# Nanobody mutations against a Paracoccus lysozyme inhibitor domain

This site asks a binder to cover nonpolar surface while accommodating the charges around it. Its strands expose tryptophan and methionine beside lysine and arginine, and the adjoining loops carry several acidic side chains, which are costly to take out of water without a partner. The target is a C-type lysozyme inhibitor domain-containing protein from Paracoccus, possibly one domain of it.

Target sequence: MYLRFAAGLLALAAPACAMTPQGQTPEQVPVTYRCAGDVTVPVIFVNPPDSDTGYATAVIEGKLMVLPLAVSASGARYRSDTPAPGYQIWTKGDDAMITKGPEDADAPVAEDCTAAK

Starting nanobody: EVQLVESGGGLVQAGGSLRLSCAASGFYLHLASMGWYRQAPGKQRVVVASIDPFKDTYYPDSVKGRFTISRDNAKNTVYLQMNSLKPEDTAVYYCAKASPGNPDSPEHWGQGTQVTVSS

Predicted complex (target, then binder):
């Protein structure tokens, strides 16, 4: 979110494309997943107000990342190609799975994940 | 490379049963949405069963209660159990892998296996 301000000649130098901060804090929904092999993955789902999109933020394989909501046939799928090799959290109800690599040929990172009570 | 190979088709009498197999390679089967489709002569290819990575299944009303999709992740194989077969089930049956980003248009198909149900 970018601020643009104008004051005399400073207003004439304002950037052509600036965004102001919204006045509302995005909803943040923390969920801790417990997965096969006693793996625990804390996730925060971030839902900006008045938006069709959302994000998942987590540490996966030692890397802190933000995964934008992506098109999904069922449940919610959060995916980014950055950081390499690309990561995905796919959720449905209380269940989740975490994968890495190319979208069409991904590999497991954490399986049989369930939201902790 | 994604490869899908169907087998188990054949000729069966009405009321009989048949199990189709789809051997998959090049991807982790349990992470994919998989489906069985059929194409009768002169008709469009239509879905008859699907299963997603969360084990949720879908069947159209025409086969619900008679067809069951399942998978064996150790063998990387998807099955279609077809019971109480009818002559109108006669078709070429295809195994398909759906892309997560394009779920309505599977991008990988097997060669198909013929199922013929005689009256």
């Amino acid at each position: 979110m970018y601020l643009r301000f104008a004051a005399g000649l400073l207003a004439l130098a304002a950037p052509a494309c600036a965004m102001t901060p919204q006045g509302q804090t995005p909803e943040q929904v923390p969920v801790t997943y417990r997965c096969a092999g006693d793996v625990t993955v804390p996730v925060i789902f971030v839902n900006p107000p008045d938006s069709d999109t959302g994000y998942a933020t987590a540490v996966i394989e030692g890397k802190l990342m933000v995964l934008p909501l992506a098109v999904s046939a069922s449940g919610a799928r959060y995916r980014s190609d950055t950081p390499a090799p690309g990561y995905q959290i796919w959720t449905k109800g209380d269940d989740a799975m975490i994968t890495k690599g190319p979208e069409d040929a991904d590999a497991p990172v954490a399986e049989d994940c369930t939201a902790a009570k | 490379e994604v490869q899908l190979v169907e087998s188990g088709g054949g000729l069966v009498q009405a009321g009989g049963s048949l199990r189709l197999s789809c051997a998959a390679s090049g991807f982790y089967l349990h992470l994919a949405s998989m489906g069985w489709y059929r194409q009768a002569p002169g008709k469009q290819r239509v879905v008859v069963a699907s299963i997603d990575p969360f084990k949720d299944t879908y069947y159209p009303d025409s086969v619900k209660g008679r067809f069951t999709i399942s998978r064996d992740n150790a063998k990387n194989t998807v099955y279609l159990q077809m019971n109480s077969l009818k002559p109108e089930d006669t078709a070429v049956y295809y195994c398909a892998k759906a892309s997560p980003g394009n779920p309505d248009s599977p991008e990988h198909w097997g060669q198909g296996t013929q199922v013929t149900v005689s009256s």

All structures and binding outcomes here are computed predictions, and none comes from an assay. Each trial mutates the incumbent, the best design so far, and is ranked against it. Numbering runs sequentially along each chain instead of following an antibody scheme, and residues belong to the nanobody unless marked as the target's.

## Trial 1: L31I and Y58N

L31 in CDR1 rests against target T99, A107 and P108, while Y58 in CDR2 makes no lasting contact. The double mutant ranks higher and becomes the incumbent. I31 keeps those partners and adds target M97 and D106, and N58 stays off the interface. Isoleucine's branching may fit this patch better, but neither mutation is tested alone.

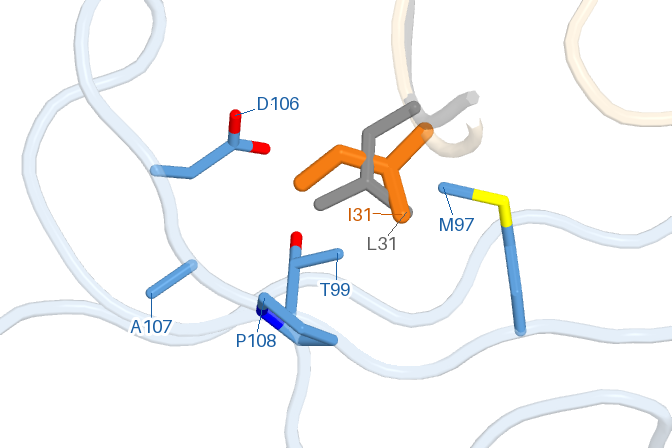
L31I beside target M97, T99, D106, A107 and P108, with the old side chain gray, the new one orange and target residues blue. Throughout, dashed lines are the polar contacts of just the one model drawn; the text goes by what most predictions agree on, which may be fewer bonds.

## Trial 2: S33I and F54D

S33 in CDR1 grazes target W90, and F54 in CDR2 lies across target W90, T91, K92, D95 and A96. This pair ranks far lower and is discarded. The nanobody cannot be placed reliably on the target. Putting a carboxylate near target D95 in place of a ring is plausibly costly, though isoleucine may also crowd the interface.

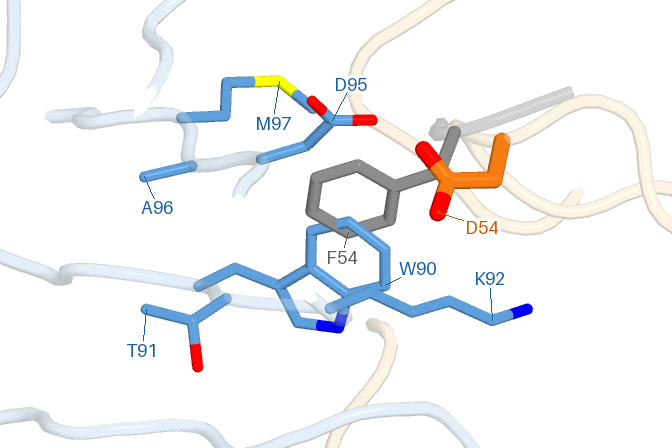
F54D with target W90, T91, K92, D95, A96 and M97.

## Trial 3: G101D

G101 in CDR3 lightly brushes target V71 and R77. With aspartate, the design ranks about the same, so the incumbent stays. D101 settles against target V71, while target D104 loses its salt bridge with K97 and its hydrogen bond with H108. These changes may cancel, or each may matter little.

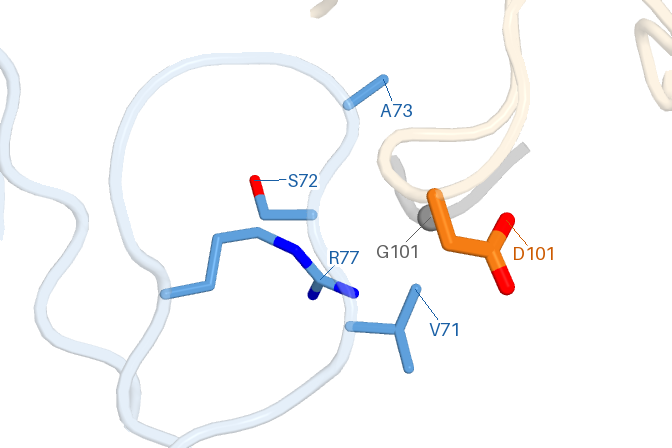
G101D with target V71, S72, A73 and R77.

## Trial 4: Y28V

Y28 in CDR1 covers target A107 and P108. Valine ranks lower, and tyrosine is retained. V28 reaches only target P108, and D56 stops packing against target K92. Aromatic rings pair well with proline, and the short valine probably covers too little of this surface.

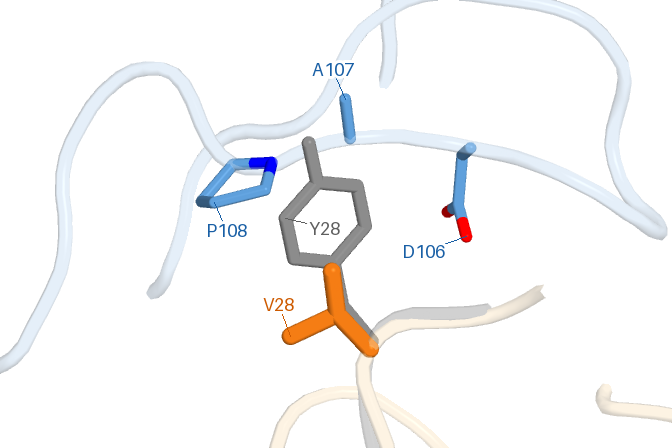
Y28V with target D106, A107 and P108.

## Trial 5: I31V

I31 contacts target M97, T99, D106, A107 and P108. Shortening it leaves the ranking essentially level, and isoleucine stays. V31 gives up target D106 and A107, and the K97 salt bridge and H108 hydrogen bond to target D104 disappear. The remaining contacts with target M97, T99 and P108 appear sufficient for a branched, nonpolar residue here.

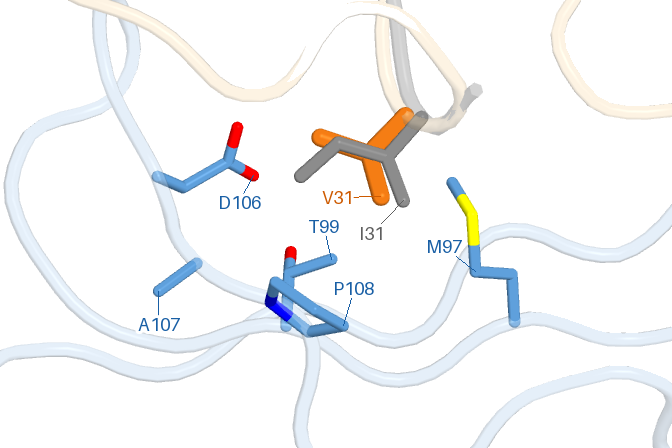
I31V with target M97, T99, D106, A107 and P108.

## Trial 6: D56S and P103I

D56 in CDR2 lies against target K92 and forms a salt bridge with it, while P103 in CDR3 sits on target A73. Together the mutations rank higher, and both are carried forward. S56 hydrogen-bonds to target K92, and I103 only skims target A73.

Elsewhere, D52 gains packing against target S74, K97 loses its salt bridge to target D104, and H108 loses its hydrogen bond there. The acidic E107 now lies near target E103 instead of target D104. Exposed salt bridges often contribute little, which may make these losses affordable, but the contacts do not clearly explain the gain or assign it to either mutation.

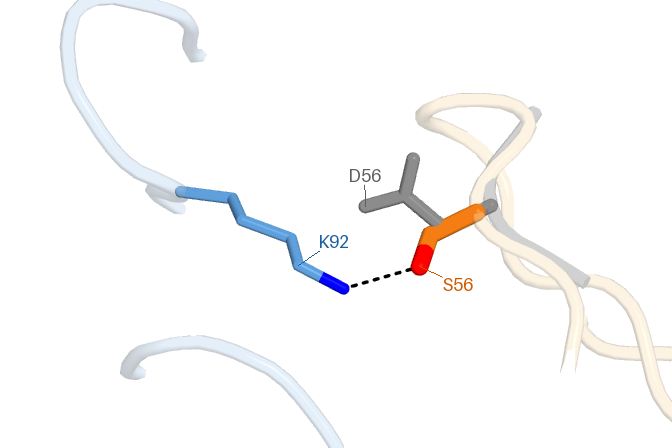
D56S with target K92.

## Trial 7: Y28R and H30N

Y28 rests on target A107 and P108, and its CDR1 neighbor H30 hydrogen-bonds to target E111. The variant ranks far lower and is dropped. R28 keeps target P108 and forms a salt bridge with target E111, to which N30 also hydrogen-bonds. The new charge pair may be poor compensation for the lost ring, although either mutation could contribute.

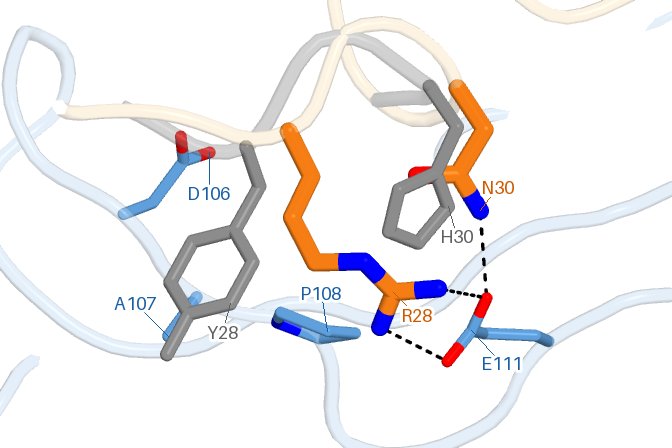
Y28R and H30N with target D106, A107, P108 and E111.

## Trial 8: G101D

In the current incumbent, G101 makes glancing contact with target V71, S72, A73 and R77. Aspartate again ranks about level and is not adopted. D101 leans on target V71, and E107 is no longer close to target E103. An acid at this position seems to offer no net benefit in either background.

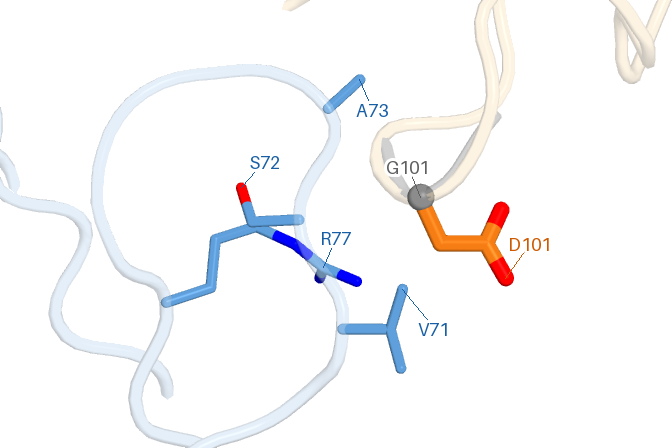
G101D beside target V71, S72, A73 and R77.

## Trial 9: G101R

The same glycine, loosely bordered by target V71, S72, A73 and R77, now becomes arginine. The result ranks higher and takes over as incumbent. R101 lies along target E103 and forms a salt bridge with it. This single mutation earns the credit, and the contrast with aspartate suggests that a long, positive side chain suits the acidic loop.

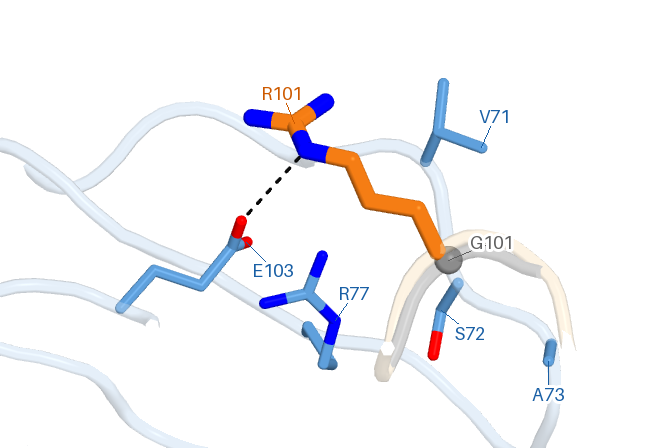
G101R with target V71, S72, A73, R77 and E103.

## Trial 10: H108F

H108 in CDR3 has no persistent target contact in the incumbent. Phenylalanine ranks much the same, so histidine remains. F108 just reaches target D104, while K97 loses its hydrogen bond to that residue's backbone. The position is probably too peripheral for a nonpolar ring to bury much surface.

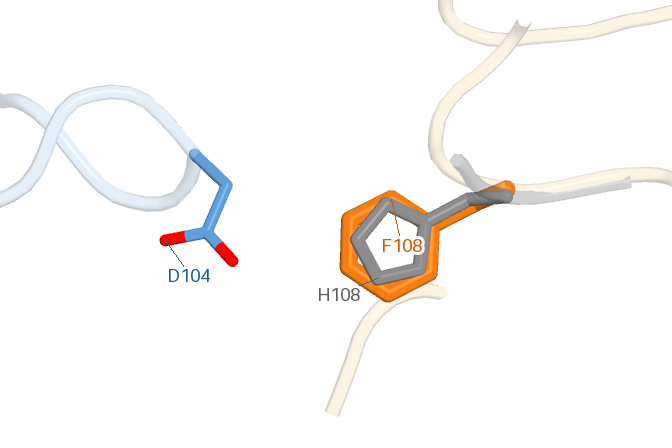
H108F with target D104.

## Trial 11: S33G and R101D

S33 sits at the edge of target W90, and R101 pairs with target E103. Replacing both yields a design that ranks far lower, leaving the incumbent in place. G33 has no stable contact, and D101 touches target V71 with its negative charge near target E103. Among other shifts, I31 loses target A107 and P108. Trading attraction for repulsion probably hurts, and glycine may also loosen CDR1.

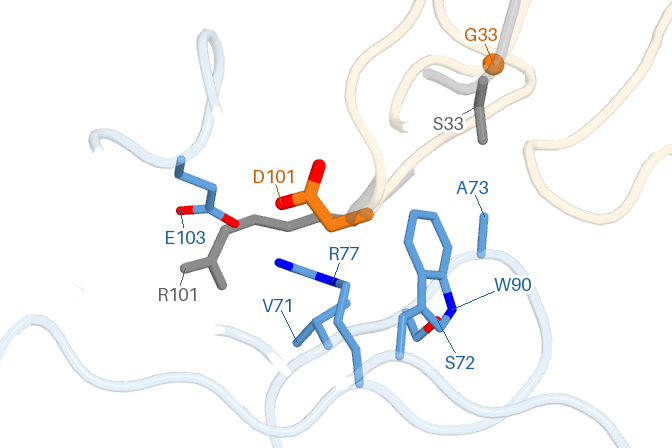
R101D and S33G with target V71, S72, A73, R77, W90 and E103.

## Trial 12: S33M and F54D

S33 has only slight contact with target W90, whereas F54 spans target W90, T91, K92, D95 and A96. The combination ranks far lower and is set aside. As in trial 2, no dependable binding arrangement emerges. The shared F54D is the natural suspect, but both trials also enlarge residue 33, so its effect is not isolated.

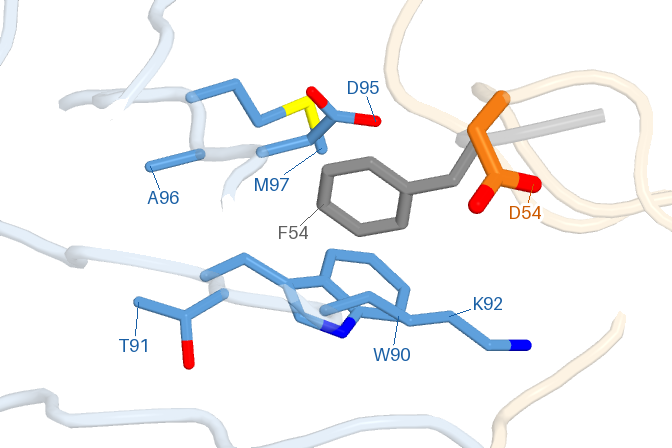
F54D, with the variant laid onto the earlier design's pose, beside target W90, T91, K92, D95, A96 and M97.

## Trial 13: H30S

H30 rests against target E111 and hydrogen-bonds to it. The ranking hardly moves with serine, and the incumbent is kept. S30 preserves the hydrogen bond, and F54 picks up target M97. A small polar group apparently serves about as well here as the histidine ring.

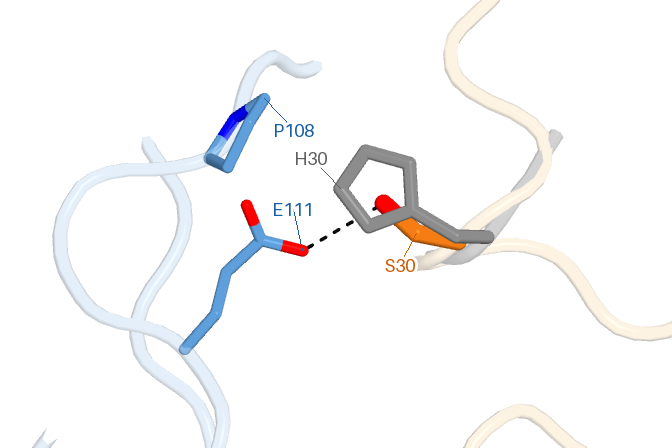
H30S with target P108 and E111.

## Trial 14: H30V and I31H

H30 engages target E111, while I31 sits among target M97, T99, D106, A107 and P108. This variant ranks far lower, and neither mutation is kept. V30 cannot make the side-chain hydrogen bond and scarcely meets target E111. H31 reaches that glutamate but loses target D106 and A107, and R101 no longer packs against target E103. Swapping the polar and nonpolar character of these neighbors may mismatch both with their surroundings.

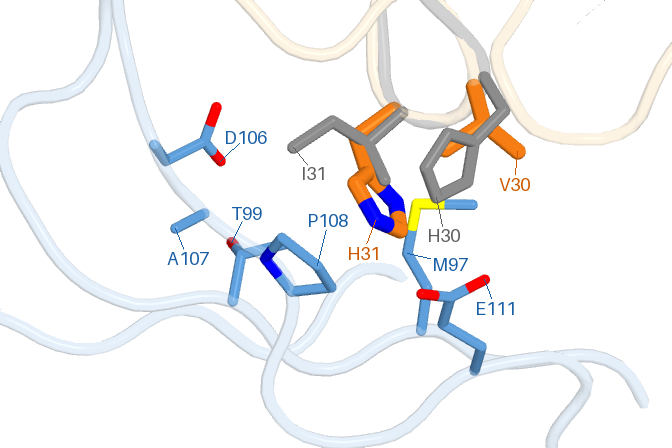
I31H and H30V with target M97, T99, D106, A107, P108 and E111.

## Trial 15: H30F and R101K

H30 hydrogen-bonds to target E111, and R101 forms its salt bridge with target E103. The incumbent holds, as the double mutant ranks far lower. F30 spreads over target M97, T99, P108 and E111 without a hydrogen bond, while I31 shifts toward target W90 and leaves target D106, A107 and P108. K101 meets target V71 and makes no salt bridge despite its charge. Either lost polar contact, or the displacement of I31, could account for the drop.

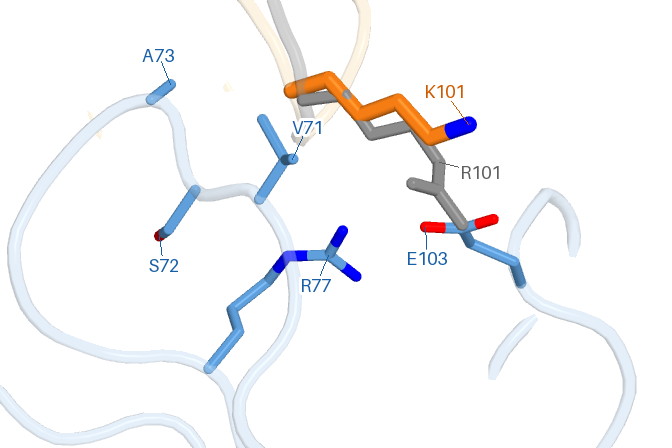
R101K with target V71, S72, A73, R77 and E103.

## Trial 16: H30Y and S33V

H30 contacts target E111, and S33 brushes target W90. The pair ranks lower and is not carried forward. Y30 keeps the hydrogen bond to target E111 and adds target M97, while V33 presses against target W90. These added contacts do not explain the decline, though extra bulk at either position might strain the fit.

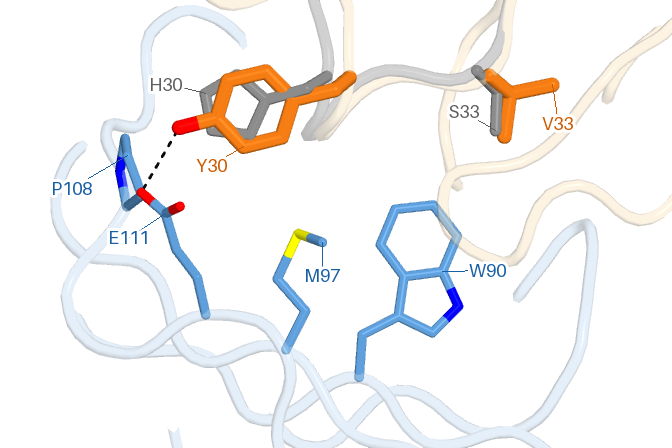
H30Y and S33V with target W90, M97, P108 and E111.

## Trial 17: Y28A and F54I

Y28 lies over target A107 and P108, and F54 over target W90, T91, K92, D95 and A96. Without the two rings, the design ranks far lower and is rejected. A28 loses steady contact, and I54 keeps its partners except target D95. D52 loses its salt bridge to target K92, although K55 gains one with target D112. Reduced aromatic coverage is a likely cause, with each mutation's share unknown.

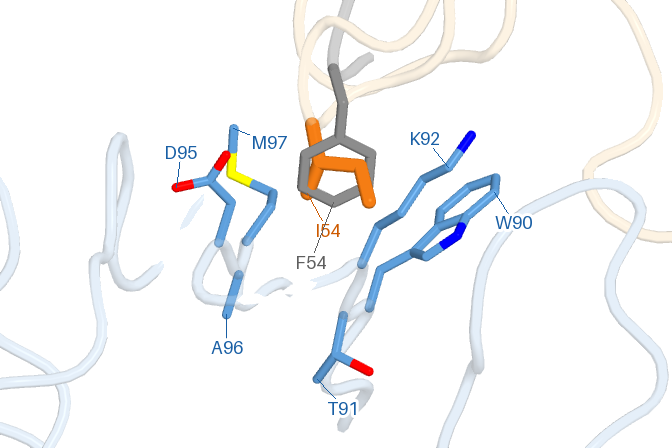
F54I with target W90, T91, K92, D95, A96 and M97.

## The final design: L31I, D56S, Y58N, G101R and P103I

The best design overall comes from trial 9. It ranks far higher than the starting nanobody, and its interface is predicted with confidence.

Final sequence: EVQLVESGGGLVQAGGSLRLSCAASGFYLHIASMGWYRQAPGKQRVVVASIDPFKSTNYPDSVKGRFTISRDNAKNTVYLQMNSLKPEDTAVYYCAKASPRNIDSPEHWGQGTQVTVSS

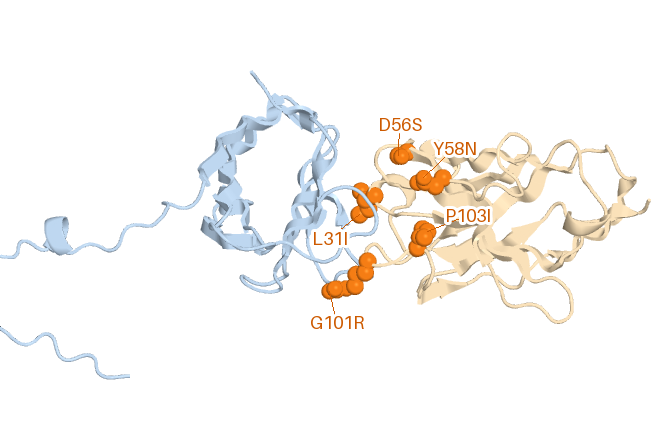
The whole final complex, with the target pale blue, the nanobody pale orange and side chains that differ from the start as orange spheres.

## What this target wants from a binder

The predictions favor nonpolar coverage of the strands by CDR1 and CDR2. That means an aromatic Y28 over target A107 and P108, isoleucine or valine at 31 against target M97 and T99, and F54 beside target W90. P53 and P100 also contact that tryptophan, though neither is mutated.

Around this core, the favored side chains are polar. Arginine at 101, paired with target E103, is the only gain traced to a single mutation. Histidine or serine at 30 supplies a hydrogen bond to target E111, while D52 and S56 engage target K92.

The predictions argue against shrinking Y28. On the less certain evidence of paired mutations, they also disfavor aspartate at 54, histidine at 31, a nonpolar residue at 30, and replacing S33 or R101. An added contact or salt bridge does not by itself signal stronger predicted binding, since several lower-ranking designs gain one.